The target is a tyrosine-type recombinase/integrase from Bacillales.

Target sequence: MYLLTCVYAGIRVAEIVALDIDDINFSERQGTIRVRQGKGNTERIIPLHKEARYAITDYLKFRESTADALFLSNRQTRISKRTVQHVCNKYGVNPHKFRHTFVTDLVDAGVDDKTIQTLTGHESPAMITGYRSVRPEDKQKAIEALYRDRD

Starting minibinder: GDDDDDDDDDESPEQLYLMGVLMLNMKASEYEALFSSSPPTPELKKALKKKNKKFEKQLKTLRKTYHKKLKDKGDPLEYFLEEMVKLFGEQ

Predicted starting complex, target first:
Amino acid sequence: MYLLTCVYAGIRVAEIVALDIDDINFSERQGTIRVRQGKGNTERIIPLHKEARYAITDYLKFRESTADALFLSNRQTRISKRTVQHVCNKYGVNPHKFRHTFVTDLVDAGVDDKTIQTLTGHESPAMITGYRSVRPEDKQKAIEALYRDRD
Amino acid sequence: GDDDDDDDDDESPEQLYLMGVLMLNMKASEYEALFSSSPPTPELKKALKKKNKKFEKQLKTLRKTYHKKLKDKGDPLEYFLEEMVKLFGEQ
Repeated sequence: MYLLTCVYAGIRVAEIVALDIDDINFSERQGTIRVRQGKGNTERIIPLHKEARYAITDYLKFRESTADALFLSNRQTRISKRTVQHVCNKYGVNPHKFRHTFVTDLVDAGVDDKTIQTLTGHESPAMITGYRSVRPEDKQKAIEALYRDRD
Repeated sequence: GDDDDDDDDDESPEQLYLMGVLMLNMKASEYEALFSSSPPTPELKKALKKKNKKFEKQLKTLRKTYHKKLKDKGDPLEYFLEEMVKLFGEQ
């Protein structure tokens, strides 16, 4: 379990490190970011949420570098993978908390164990056992439960 | 690897906020990819739009609060992380 979580986080970390200013496509009312760092050409274009666009704008106001890298070390060079991993581990993208919260929300919504294993993308034996089938309506039910208005 | 834990106690609040928001943006895109094999129903589309609108309002408020508090607080990273966990995590 931890190895899969670390690999998953490591892929995100490598993607963050590889981001360049030129990967951001910013227009007045929309934006995308090109995520490069594919093993076997896994490049993808992700639409930027409004808050991400605001965060980019604020960051670029205060950024004092001409480096190509989006994220910088204290030396004004491309941030290291180790530094990003340290930030992720310390400050809020803890893979264990993410997986636990996601699984707990699905369990609370009554999603079956096999559908949960499919949605988490790998084996997750902790709280999940013994389902025999995964049906499309179970995926739909899980999705609706995740987006249920709680407050 | 136990090389260093002193990289940045005072990481730029703008860079940290952007990094956190981008990671959440990528996580949300991953959730949406989970639906690629199942077409969204009209009911799911409506629920996602409503949830997204509420989420956007919460993020806007959080950004305003965090930008000011992160710059003024002695340990703004801990406060930011606690609030992000409340918004997107358990507890």

Every structure and effect described here is computed, and none is measured.

We begin with Glu14His, Pro39Gly and Glu90Ser. In the starting design, our first template, Glu14 lies against target Tyr59 and Phe62, Glu90 meets target Thr101, and Pro39 has no steady partner. When you put these into the binder, predicted affinity roughly holds, and the template stays. His14 keeps both aromatic neighbours, suggesting they need no negative charge, while Ser90 only grazes Thr101.

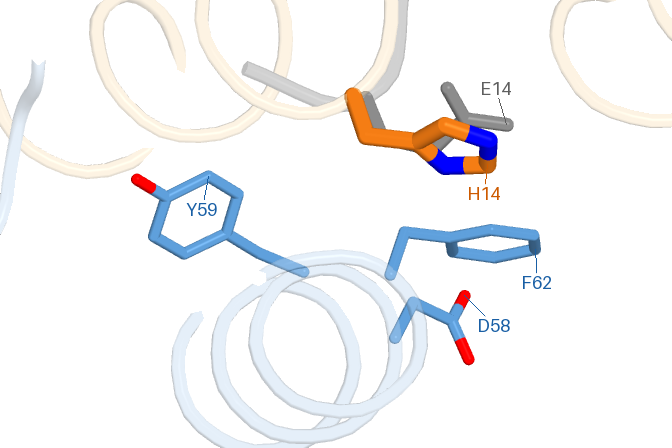
Glu14His beside target Asp58, Tyr59 and Phe62, with the old side chain gray, the new one orange and target residues blue. In every panel, a dashed line is a polar contact in that particular model; the text follows the consensus of the predictions, so the two can differ.

Gly89Asn alters a helix 3 residue that brushes target Thr101. Assuming the binder acquires it, the complex is expected to be more stable, and this variant becomes the template. Asn89 rests against target Lys97, and the binder shifts, bringing its Phe55 onto target His49. A side chain here probably reaches surface that glycine cannot.

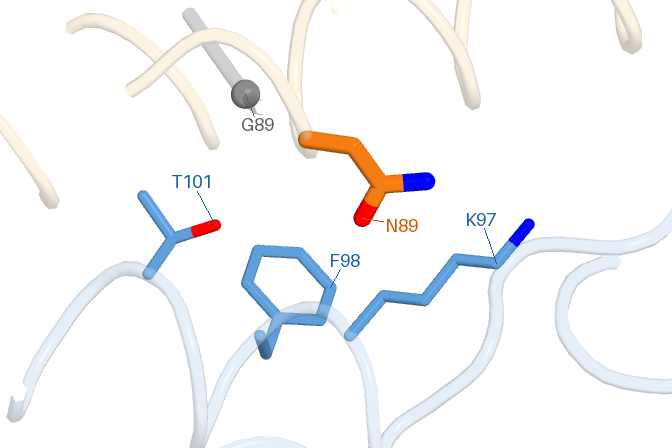
Gly89Asn with target Lys97, Phe98 and Thr101.

Asn25Tyr and Ala28Val both fall in helix 1. Asn25 hydrogen-bonds to the backbone of target Pro47 and His49, while Ala28 makes no lasting contact. Of template and variant, the better predicted binder is the template, by far. The variant has no reliable placement on the target. Tyrosine likely cannot fit where the small amide meets the backbone, though valine may contribute.

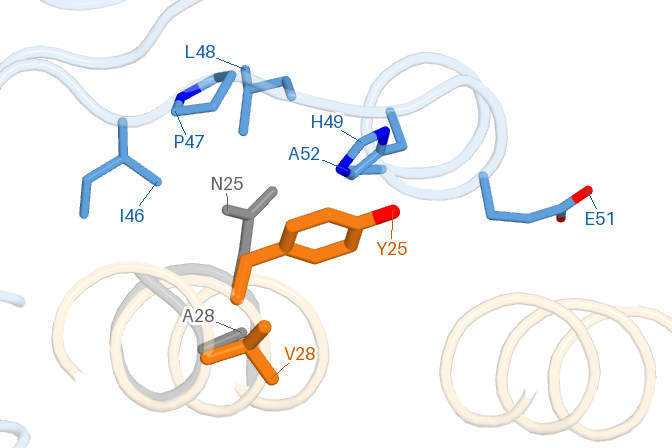
Asn25Tyr and Ala28Val near target Pro47, Leu48 and His49.

Next come Gln15Tyr and Leu18Met. Gln15 hydrogen-bonds to target Tyr59 and the Leu72 backbone, and Leu18 nestles among target Ala55, Ile56, Tyr59 and Phe71. The binder bearing both is predicted to fall far short of the template. No dependable bound arrangement emerges. Lost amide bonds or a poorer hydrophobic fit could each be responsible.

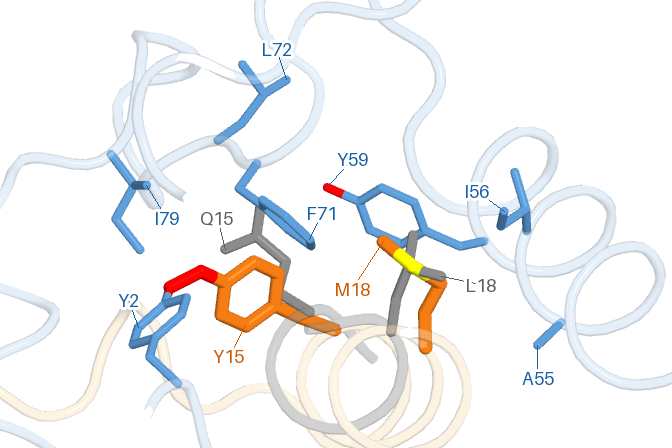
Gln15Tyr and Leu18Met among target Ala55, Ile56, Tyr59, Phe71 and Leu72.

Now take Glu14Pro, Leu44Thr and Glu56Tyr. Glu14 touches target Phe62; in helix 2, Leu44 has no steady partner and Glu56 skims target His49. Versus the template, this variant is predicted to bind far worse. Its position on the target is uncertain. Proline, lacking a backbone amide hydrogen, may distort helix 1, but its effect is not isolated.

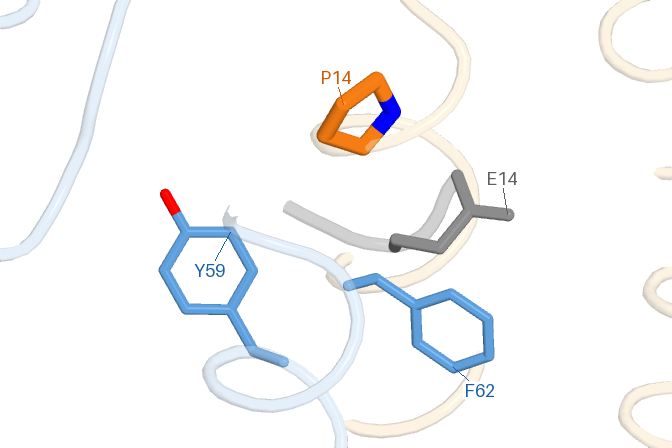
Glu14Pro beside target Tyr59 and Phe62.

Tyr17His, Lys60Pro and Glu90Arg arrive together. Tyr17 covers target Ala55, while Lys60 and Glu90 just reach target Glu51 and Thr101, respectively. When you introduce all three, predicted affinity falls steeply. There is no trustworthy complex to inspect, but proline within helix 2 and the smaller ring at position 17 are plausible causes.

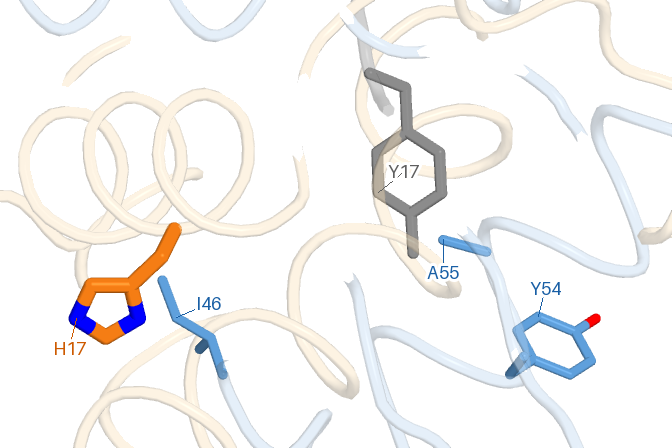
Tyr17His, overlaid on the template's pose, with target Ile46, Tyr54 and Ala55.

Glu11Arg and Glu30Ser remove two acids from helix 1. Glu11 has no regular contact, whereas Glu30 forms a salt bridge with target Arg44. Assuming the binder takes both, the modelled complex is more stable, and we carry them forward. Arg11 only brushes target Asn74, and Ser30 target Phe102 and Leu119, but the binder resettles and its Tyr66 hydrogen-bonds to target Asp58. That repositioning, or the reduced negative charge, may outweigh the lost bridge.

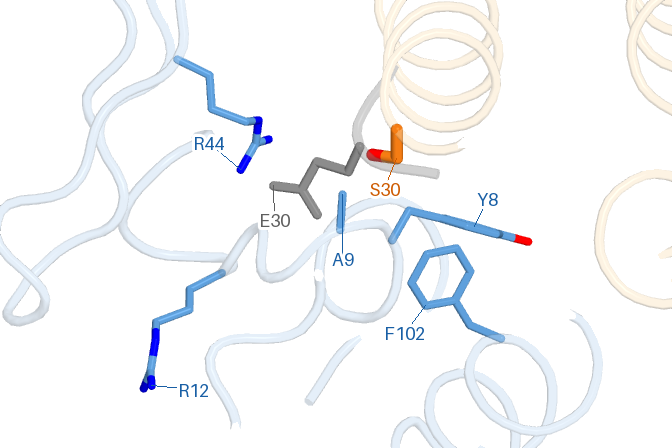
Glu30Ser with target Arg12, Arg44 and Phe102.

Consider Glu14His with Lys27Arg and Leu44Gly. Glu14 lies on target Tyr59 and Phe62, Lys27 lacks a steady partner, and Leu44 grazes target Ala109 and Val111. Of the two designs, the better predicted binder is the variant, which becomes the template. Arg27 lies against target Phe98 and Phe102 and hydrogen-bonds to the Phe98 backbone; His14 retains Phe62, and Gly44 skims Ala109. Arginine's flat, hydrogen-donating tip suits such a site and is the likeliest contributor, although the pose also shifts.

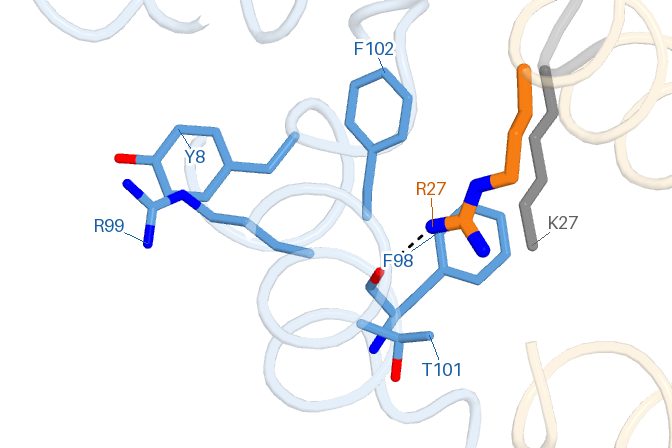
Lys27Arg near target Phe98, Thr101 and Phe102.

Another variant combines Val21Trp, Ser36Arg and Gln91Met. Val21 faces target Ala52 and Ala55, and loop residue Ser36 is unengaged. Gln91 touches target Phe98 and hydrogen-bonds through its own backbone to target Thr101. The binder bearing these underperforms the template in prediction. Trp21 adds target Glu51, but Met91 scarcely holds its neighbours, and binder Met23 and Leu24 leave Phe98. The bulky ring may displace helix 1.

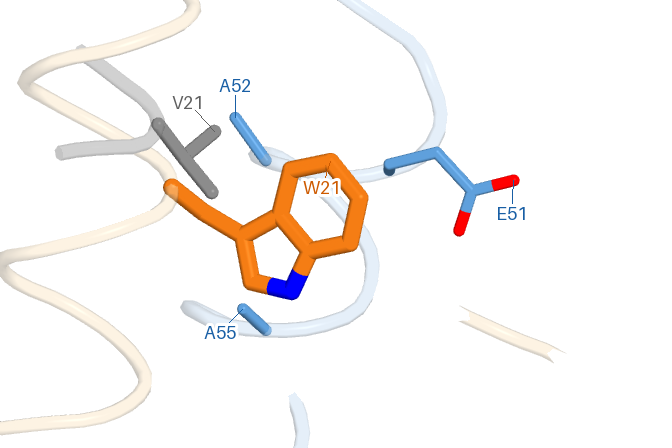
Val21Trp facing target Glu51, Ala52 and Ala55.

Among Asp4Glu, Ser29Leu and Ser36Phe, only the second replaces a steady contact: Ser29 hydrogen-bonds to the backbone of target Pro47. Versus the template, computed binding is much worse. Leu29 touches Pro47 but has no hydroxyl to bond with it, and Phe36 finds no partner. The lost bond may matter most, and a new salt bridge from Glu4 to target Arg82 does not rescue the variant.

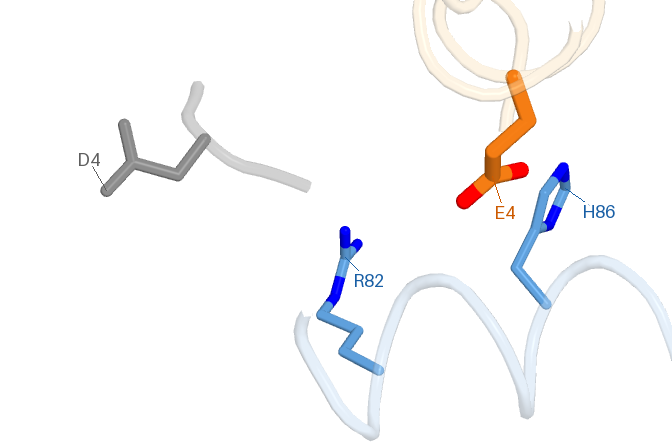
Asp4Glu near target Arg82 and His86, with the template overlaid on the new pose.

We turn to Asp6Leu, Met19Thr and Asn25Ser. Asp6 is unengaged, Met19 sits among target Ile16, Phe71 and Val84, and Asn25 holds the target backbone at Pro47 and His49. When you make these substitutions, predicted affinity drops sharply. The binder cannot be placed with confidence. Serine may be too short to replace the amide, and threonine too small and polar for the hydrophobic patch.

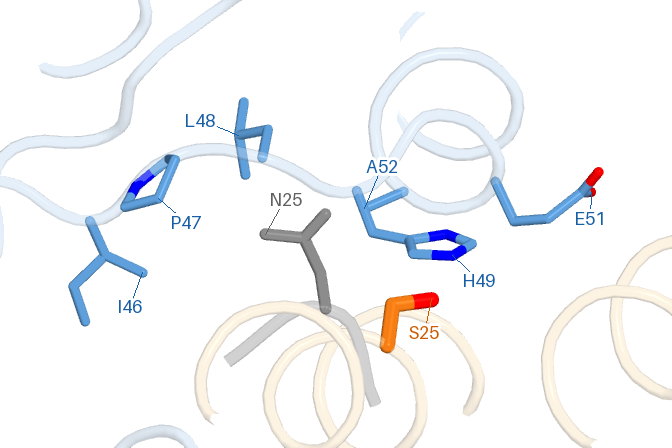
Asn25Ser with target Pro47, Leu48, His49 and Ala52.

Leu77Phe changes a helix 3 residue that now has no steady contact. Assuming the binder acquires it, the complex is expected to be about as stable as before, so leucine stays. Phe77 merely grazes target Tyr91, probably too lightly to matter.

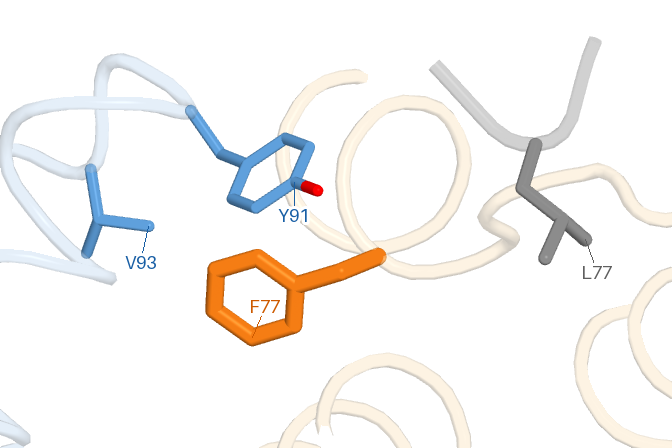
Leu77Phe near target Tyr91 and Val93, with the template overlaid on the new pose.

A turn further along, Leu81Met replaces a residue resting on target Tyr91. Of template and variant, neither is the clearly better predicted binder, and the template stands. Met81 keeps that contact, so the ring seems to accept either hydrophobic chain.

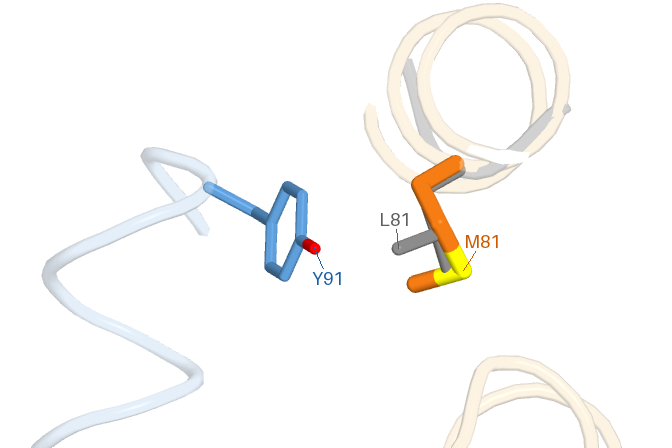
Leu81Met against target Tyr91.

Gln15Asn and Leu59Met now accompany Leu81Met. Gln15 bonds to target Tyr59 and the Leu72 backbone, Leu59 touches target Glu51, and Leu81 meets target Tyr91. The binder bearing all three is predicted to outperform the template, and replaces it. Asn15 preserves both hydrogen bonds, Met59 additionally reaches target His49, and binder Arg11 settles onto target Ser73 and Asn74. Since Leu81Met alone changes little, the shorter amide or the longer reach at position 59 probably helps.

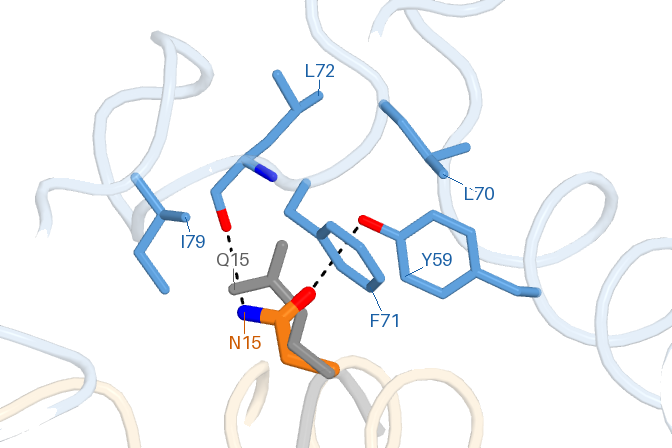
Gln15Asn with target Tyr59, Phe71 and Leu72.

Tyr31Trp enlarges a helix 1 ring that contacts target Phe102, Asp105 and Leu106 and hydrogen-bonds to Asp105. Versus the template, the variant is predicted to bind worse. Trp31 extends to target Ala109 but loses the Asp105 bond, and binder Arg27 loses its bonds to target Phe98 and Thr101. Extra surface apparently does not repay those polar losses.

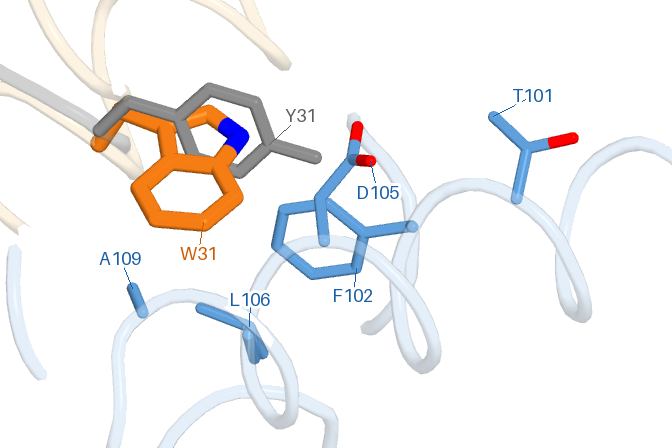
Tyr31Trp among target Phe102, Asp105, Leu106 and Ala109.

Tyr31Leu with Lys51Gly replaces that same ring and a helix 2 lysine salt-bridged to target Asp105. When you put both into the binder, predicted affinity falls greatly. Leu31 hardly reaches target Leu106, Gly51 has no steady contact, and binder Arg27 leaves target Phe98 and pairs with Asp105. Losing both the ring and the lysine's bridge likely undermines this patch, though their shares cannot be separated.

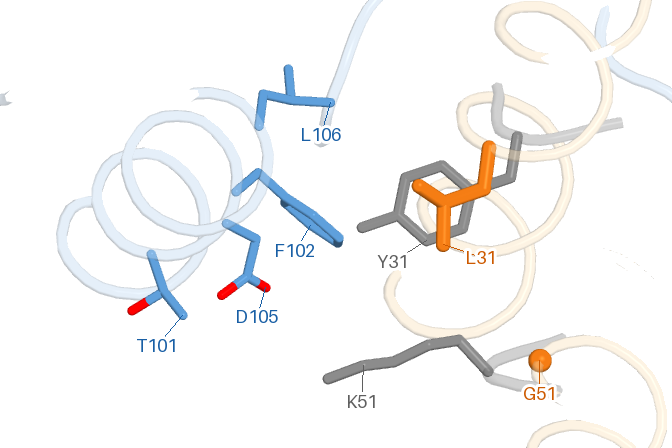
Tyr31Leu and Lys51Gly with target Phe102, Asp105 and Leu106.

The best design overall, predicted to bind far better than the start, carries Glu11Arg, Glu14His, Gln15Asn, Lys27Arg, Glu30Ser, Leu44Gly, Leu59Met, Leu81Met and Gly89Asn.

Its sequence: GDDDDDDDDDRSPHNLYLMGVLMLNMRASSYEALFSSSPPTPEGKKALKKKNKKFEKQMKTLRKTYHKKLKDKGDPLEYFMEEMVKLFNEQ

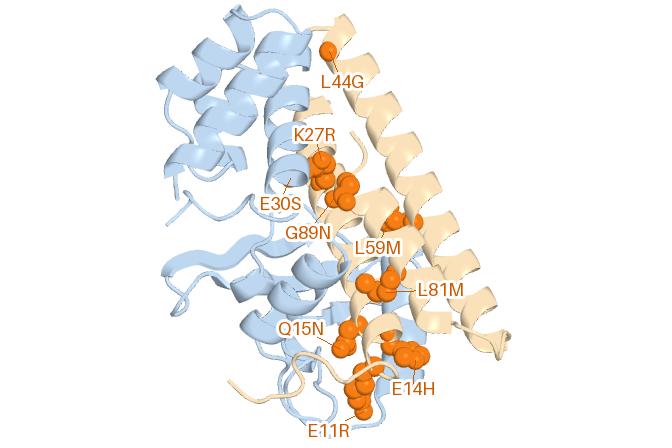
The final complex, with the target pale blue, the binder pale orange and side chains that differ from the start as orange spheres.

The predictions favor an interface carried by binder helix 1. Its hydrophobic Leu18, Met19 and Leu22 gather around target Phe71, and compact Val21 faces target alanines. Hydrogen bonds flank this core: an amide at binder position 15, Asn25, Arg27 and Ser29 all engage the target backbone. At position 31, tyrosine is preferred, offering a ring to target Phe102 and a hydroxyl to Asp105. Support comes from binder Lys51 at target Asp105, Met59 at target His49, leucine or methionine at binder position 81, and asparagine over glycine at 89.

The predictions disfavor tryptophan at binder position 31. Less certainly, because the substitutions come in groups, they also warn against prolines within the helices, large rings at 15, 21 or 25, a small polar residue at 19, and trading hydrogen bonds to the target backbone for bulk.